# Substitutions in a minibinder designed against RlmH

Ribosomal RNA large subunit methyltransferase H (RlmH) is a bacterial enzyme that methylates 23S ribosomal RNA.

Target sequence: MKIKIINVGNKLNKWESDGIGYYQKQLPKNIKISFINLKGQQNPNLSKKEILQKEGKQVLSKISRSDFVISWDSTGKQLDSYEFSNFILDSTQSKKEIFFIIGGSHGLSMEVLNRSNQVFSASLLTFPHRLFRLILMEQIYRAFAIMQNKPYHK

The site was largely helical, combining a nonpolar surface (Trp15, Phe127, Pro128, Leu131, Leu134 and Ile135) with polar residues such as Ser81, Glu138, Gln139 and Arg142. The first lead was a 94-residue minibinder.

Starting sequence: SSLPEQFLRVLEVLFRRFDPRSAPRSIALAIAYFLHEARERGDAEALRAIEAYRERFERAVRDADDDDDDDDELFAELRGLADDFRRFLARLSQ

The predicted pose of the binder on its target:
């Protein structure tokens, strides 16, 4: 089972990488999680629409037509942690690879959203991007801990 | 908006969207993030405010760790701490 996280924006800093690594070490050996970092567009002369289009092209270049793709966007379906855990459990039974897409400061282009198989809401309020990635990683860990019937520690 | 106000908004989302068993870990991550940001920015006022919440949070979690069946009670207590924090921030804006 592979989970590839395409992140548009700043690379993970050390604090964030250490936190994510804590959860990665605890995943089952057959679960591989990797991050693909794409630079956000920072040209001040580009409109929001132009930024989204350029970033969208970079994202789409990393996925194939047949890939199973989940995007995180404010327009997506809002899930609680139980619903997210069930989604992950169902997906691991039916998919060998999942792509998660996290947009930059302006979100994701309509082209990326339309390509996505599912679109989930990151929050009603935008979490700071570094906090969201860490919480997402914790939630992925929780889903696999439940699937293996491991004791879930607070 | 200030770091403490951003932290409060994150807490409000966590209480609305996360189940009682998952919420304490996500709150702990939020505390760690906002303390890190406050230190990086040299924001002593934010650091003090969020540390005060952290101390109460850690006490509440420590006191509840003897019984897994009390997740709903811990969740309600942690929500109460967030309400106290909201009232505290409202006083500072006067």
């Amino acid at each position: 089972m592979k989970i590839k996280i395409i992140n548009v924006g700043n690379k993970l800093n050390k604090w964030e990488s250490d936190g994510i690594g804590y959860y990665q070490k605890q995943l089952p050996k057959n679960i591989k999680i990797s991050f693909i970092n794409l630079k956000g567009q920072q040209n001040p002369n580009l409109s929001k629409k132009e930024i989204l289009q350029k970033e969208g092209k970079q994202v789409l270049s990393k996925i194939s037509r047949s890939d199973f793709v989940i995007s995180w966007d404010s327009t997506g379906k809002q899930l609680d942690s139980y619903e997210f855990s069930n989604f992950i459990l169902d997906s691991t039974q039916s998919k060998k690879e999942i792509f998660f897409i996290i947009g930059g400061s302006h979100g994701l282009s309509m082209e990326v959203l339309n390509r996505s198989n599912q679109v989930f809401s990151a929050s009603l309020l935008t979490f700071p991007h570094r906090l969201f990635r860490l919480i997402l990683m914790e939630q992925i860990y929780r889903a696999f801990a439940i699937m293996q019937n491991k004791p879930y520690h607070k | 908006s200030s770091l403490p106000e951003q932290f409060l908004r994150v807490l409000e989302v966590l209480f609305r969207r996360f189940d009682p068993r998952s919420a304490p870990r996500s709150i702990a991550l939020a505390i760690a993030y906002f303390l890190h940001e406050a230190r990086e920015r040299g924001d002593a006022e934010a650091l003090r405010a969020i540390e005060a919440y952290r101390e109460r949070f850690e006490r509440a979690v420590r006191d509840a760790d003897d019984d897994d069946d009390d997740d709903d009670e811990l969740f309600a207590e942690l929500r109460g701490l967030a309400d106290d924090f909201r009232r505290f921030l409202a006083r500072l804006s006067q």

All structures and binding effects described here were computed, and none was measured. Every step made two substitutions in the binder and was compared with the current lead, the best design up to that point.

## The margins and the loop after helix 1

Phe34Ile with Asp70Thr, the first step, was strongly disfavored by the calculation. Binder Phe34 had only grazed target Pro128 and Leu131, and Asp70 had no steady target contact. The variant could not be placed reliably on the target, a result these sparse contacts did not explain.

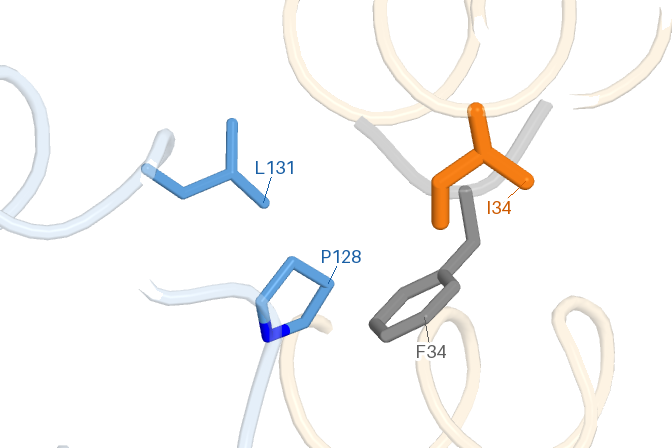
Phe34Ile near target Pro128 and Leu131, with the old side chain in gray, the new one in orange and target residues in blue. These views use one predicted model apiece and draw its polar contacts as dashes; the text goes by what most predictions agree on, which may be fewer bonds.

The calculation also strongly disfavored Arg21Ala with Leu74Trp. Binder Arg21 had lightly touched target Tyr82 and Arg142, while Leu74 lay outside the interface. No dependable complex emerged, possibly because the bulky tryptophan disturbed the binder's own packing.

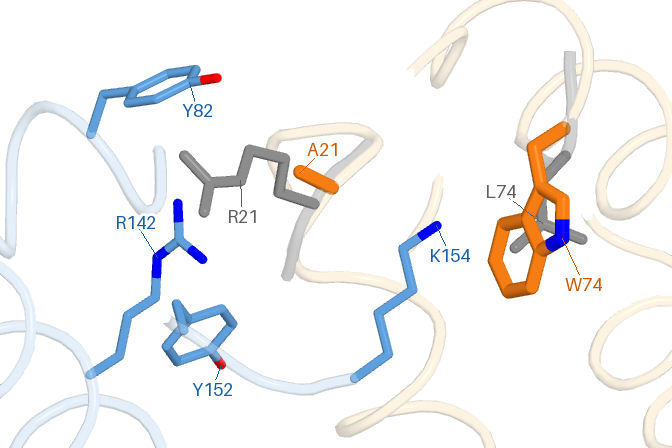
Arg21Ala and Leu74Trp, overlaid on the earlier pose, with target Tyr82, Arg142, Tyr152 and Lys154.

Arg9Met with Asp19Asn was heavily disfavored and left the binding mode uncertain. Binder Arg9 had made no lasting contact, but Asp19 had hydrogen-bonded to target Ser81. A neutral amide may have been a poorer partner for that hydroxyl than a carboxylate.

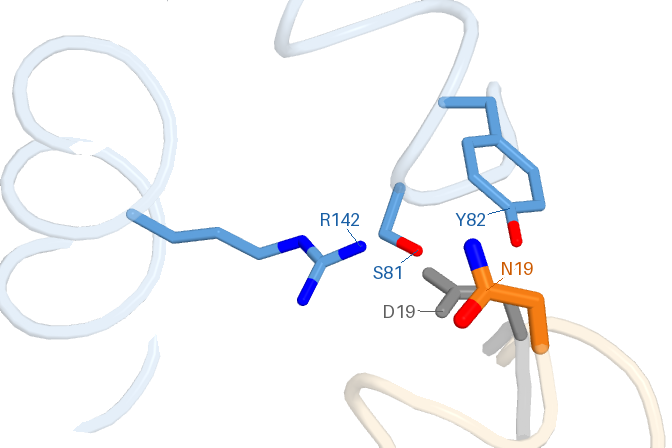
Asp19Asn, overlaid on the earlier pose, near target Ser81, Tyr82 and Arg142.

## Helix 2 and its neighbors

Arg25His with Ala30Val was strongly disfavored, yielding no reliable placement. Binder Arg25 had rested against target Glu138, Tyr152 and Lys154 and hydrogen-bonded to the Lys154 backbone. Histidine may have lacked that reach, or valine may have crowded the spot where Ala30 skimmed target Leu131.

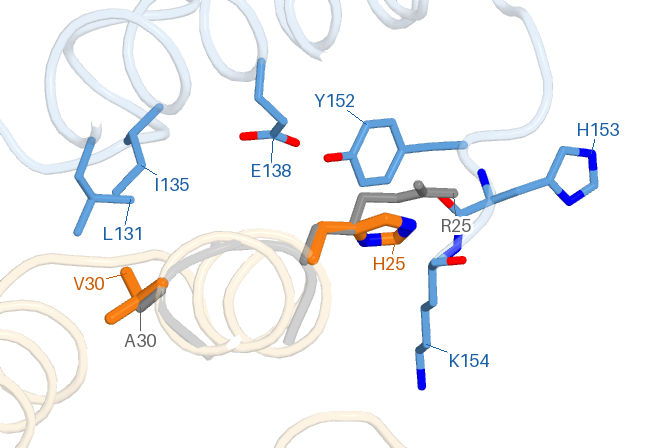
Arg25His and Ala30Val, overlaid on the earlier pose, with target Leu131, Glu138, Tyr152 and Lys154.

Arg25Glu with Phe34Tyr was favored by the calculation and became the current lead. Binder Glu25 gave up the Lys154 contacts, still packed against target Glu138 and Tyr152, and formed a hydrogen bond to target Tyr23. That bond may have outweighed the like charge of nearby Glu138. Binder Tyr34 touched the target as lightly as phenylalanine had, although its contribution could not be separated.

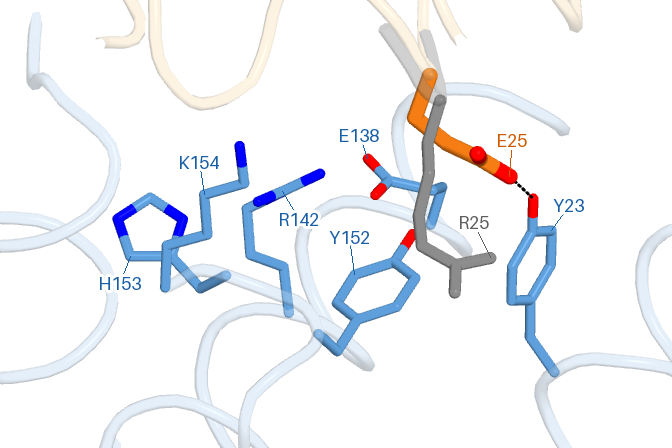
Arg25Glu among target Tyr23, Glu138, Tyr152 and Lys154.

The calculation strongly disfavored Glu25Arg with Leu29Ile and found no convincing pose. The reversion removed the glutamate that had bonded to target Tyr23, but arginine had been compatible with the starting complex. Suspicion therefore also fell on binder position 29, where leucine had packed against target Tyr23, Ile135 and Glu138. Isoleucine branches closer to the backbone and may have fitted poorly.

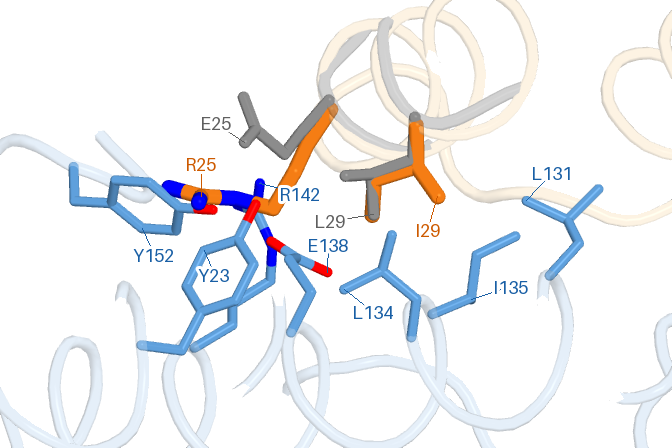
Leu29Ile and Glu25Arg, overlaid on the earlier pose, facing target Tyr23, Ile135 and Glu138.

Tyr33Lys with Asp65Thr was sharply disfavored, with no well-defined complex. Binder Tyr33 had covered target Trp15, Pro128 and Leu131, whereas Asp65 had only brushed Lys154. Replacing a broad ring with a flexible, charged chain on this nonpolar patch was the likelier cause.

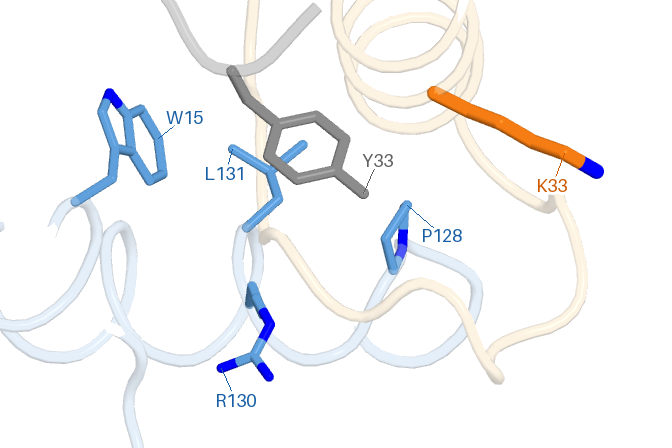
Tyr33Lys, overlaid on the earlier pose, beside target Trp15, Pro128 and Leu131.

Leu14Ile with Ser26Val was favored, and both were carried forward. Binder Ile14 kept the leucine's contact with target Phe127. Ser26 had scarcely reached target Ile135, Glu138 and Gln139, whereas Val26 packed against Ile135. This new hydrophobic contact plausibly helped, even as binder Val10 lost its packing against target Leu131.

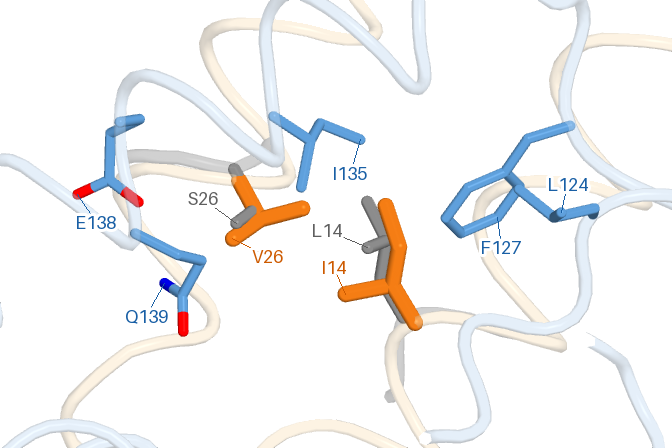
Ser26Val and Leu14Ile with target Phe127, Ile135, Glu138 and Gln139.

## The surface around target Phe127 and Ile135

Phe18Tyr with Val26Ala was disfavored by the calculation. Binder Phe18 had packed against target Phe127, Ile135 and Gln139, but Tyr18 only grazed them, and Ala26 lost the valine's hold on Ile135. Coverage of that hydrophobic side chain thus thinned at both positions, which probably accounted for the decline.

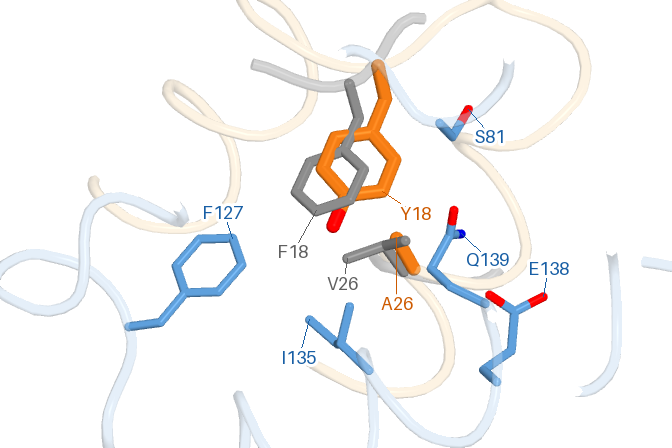
Phe18Tyr and Val26Ala near target Phe127, Ile135 and Gln139.

Phe18Trp with Pro24Leu was strongly disfavored, and its placement was unresolved. The larger indole may not have fitted between target Phe127, Ile135 and Gln139. Binder Pro24 had no steady target contact, but replacing it could have altered the start of helix 2.

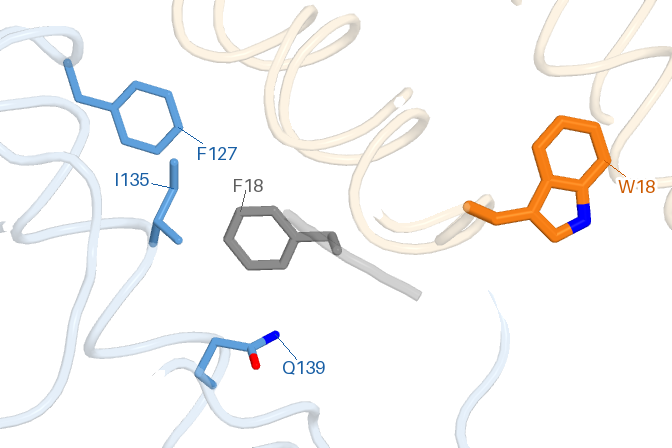
Phe18Trp, overlaid on the earlier pose, against target Phe127, Ile135 and Gln139.

The calculation heavily disfavored Glu25Met with Ala32Trp, giving no trustworthy pose. Methionine could not reproduce the hydrogen bond from binder Glu25 to target Tyr23. Tryptophan also added considerable bulk where binder Ala32 had just reached target Trp15, so either change could have been responsible.

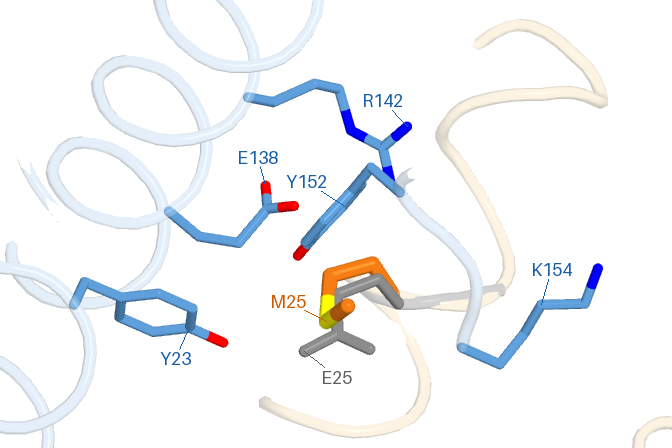
Glu25Met, overlaid on the earlier pose, near target Tyr23, Glu138 and Tyr152.

Phe18Tyr with Glu51Ala was favored and supplied the next lead. With binder Val26 retained, Tyr18 packed against target Phe127, Ile135 and Gln139, suggesting that the earlier decline with tyrosine had stemmed from Val26Ala. Binder position 51 had no steady target contact in either form. Elsewhere, binder Arg17 gained a hydrogen bond to target Ser121, Asp19 gained one to the target Ser81 backbone, and Arg21 packed against target Tyr82, while binder Ser22 lost its bond to Ser81. The benefit may have come from this resettling of the loop region.

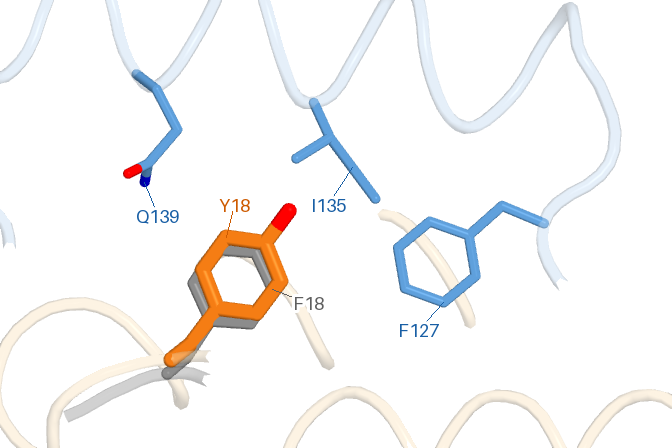
Phe18Tyr beside target Phe127, Ile135 and Gln139.

## Helix 1, its loop and the face of helix 2

Val13Asn with Asp19Lys was strongly disfavored, and no credible complex was obtained. Binder Val13 had packed against target Thr126 and Phe127, a setting ill-suited to a polar amide. Binder Asp19 had touched target Asp80 and bonded to both the side chain and backbone of Ser81, an arrangement that a long, positive lysine was unlikely to preserve.

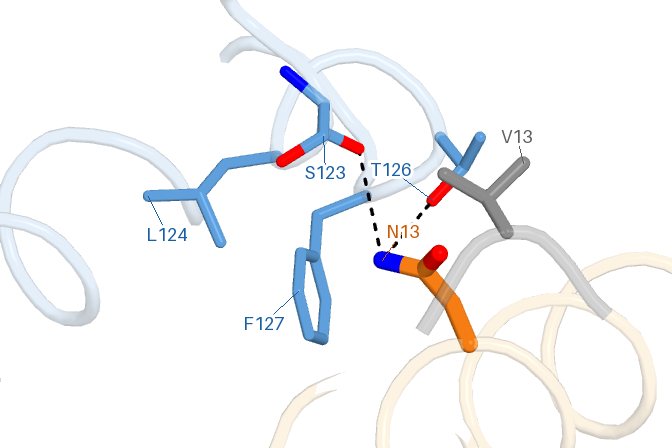
Val13Asn near target Thr126 and Phe127.

Ser22Asn with Leu29Trp was likewise strongly disfavored, without a reliable pose. Binder Ser22 had hydrogen-bonded to target Gln139 and Arg142, and Leu29 had nestled among target Tyr23, Leu134, Ile135 and Glu138. Both replacements were larger and may have overfilled closely fitted positions.

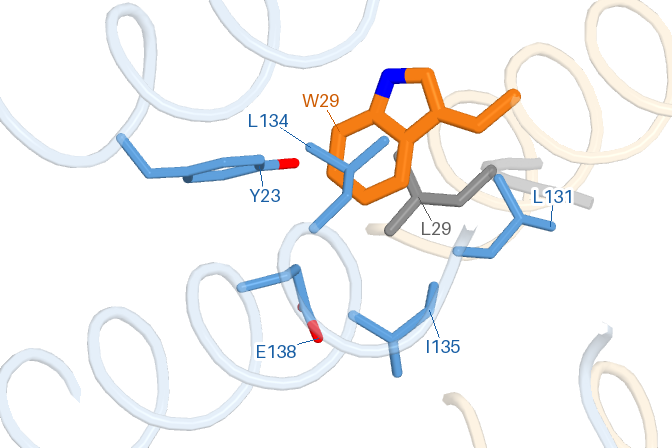
Leu29Trp among target Tyr23, Leu134, Ile135 and Glu138.

The calculation sharply disfavored Arg16Tyr with Ala32Leu, leaving the complex ill-defined. Binder Arg16 and Ala32 had made only glancing contacts, with target Gln78 and Trp15 respectively. Those contacts explained little, although this result and the one with tryptophan hinted at limited room around position 32.

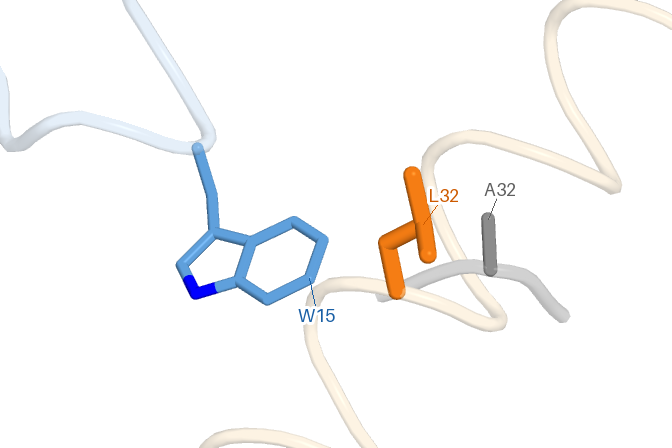
Ala32Leu next to target Trp15.

Val10Thr with Tyr33Val was heavily disfavored and could not be positioned with confidence. Threonine brought a hydroxyl to where binder Val10 had met target Phe127. Valine, though nonpolar, was probably too small to span target Trp15, Pro128 and Leu131 as binder Tyr33 had.

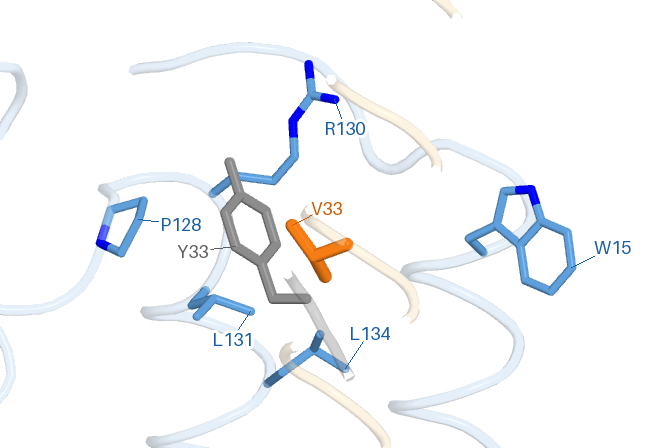
Tyr33Val facing target Trp15, Pro128 and Leu131.

Tyr18Phe with Ala32Ser was disfavored, even though binder Ser32 formed a hydrogen bond to target Trp15. Binder Phe18 retained the tyrosine's packing partners, but the bond between binder Arg17 and target Ser121 disappeared, as did the contacts of binder Asp19 with target Asp80 and the Ser81 backbone. Both lost bonds had arrived with Tyr18, suggesting that tyrosine supported them indirectly.

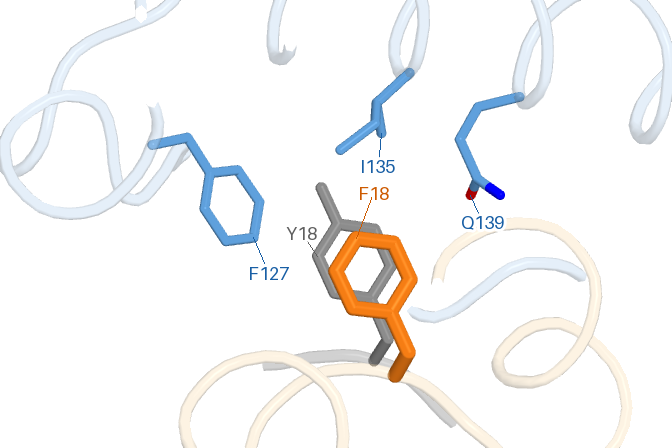
Tyr18Phe with target Phe127, Ile135 and Gln139.

Leu29Val with Ala30Ser was strongly disfavored by the calculation, with no dependable binding mode. The shorter valine probably could not fill the leucine's place among target Tyr23, Leu134, Ile135 and Glu138. Serine at binder position 30 also added polarity beside target Leu131.

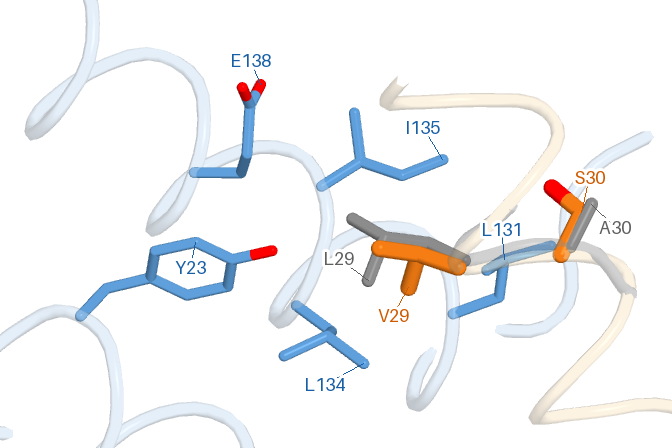
Leu29Val and Ala30Ser, overlaid on the earlier pose, with target Tyr23, Leu131, Leu134 and Ile135.

## The interface as a whole

The best design overall came from the Phe18Tyr and Glu51Ala step and also carried Leu14Ile, Arg25Glu, Ser26Val and Phe34Tyr. The calculation favored it strongly over the starting design and modelled its interface with confidence.

Final sequence: SSLPEQFLRVLEVIFRRYDPRSAPEVIALAIAYYLHEARERGDAEALRAIAAYRERFERAVRDADDDDDDDDELFAELRGLADDFRRFLARLSQ

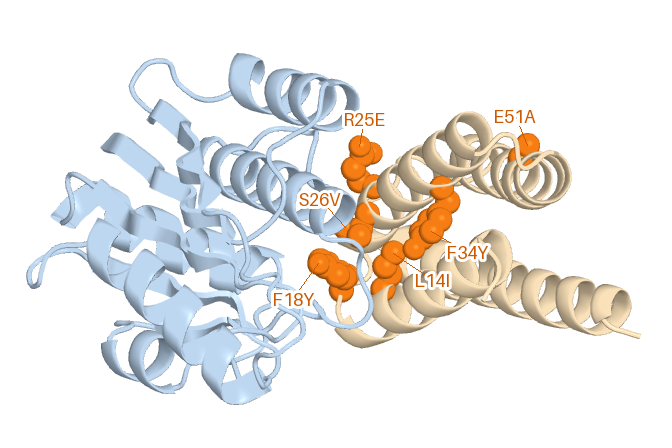
The final complex, with the target in pale blue, the binder in pale orange and side chains that differ from the start as orange spheres.

Because substitutions came in pairs, preferences at single positions remained inferences. The predictions favored a continuous nonpolar face on the binder: Val10, Val13 and Ile14 on target Phe127; Tyr18, Val26 and Leu29 around target Ile135; and the broad ring of Tyr33 across target Trp15, Pro128 and Leu131. Around that face they favored hydrogen-bonding side chains of suitable length, with binder Arg17 reaching target Ser121, Asp19 meeting Ser81, Ser22 meeting Gln139 and Arg142, and Glu25 meeting Tyr23.

The predictions weighed against designs with polar residues at binder positions 10 or 13, tryptophan at 18, alanine at 26, or bulky side chains at 32. They also disfavored every design that replaced binder Asp19, Leu29 or Tyr33.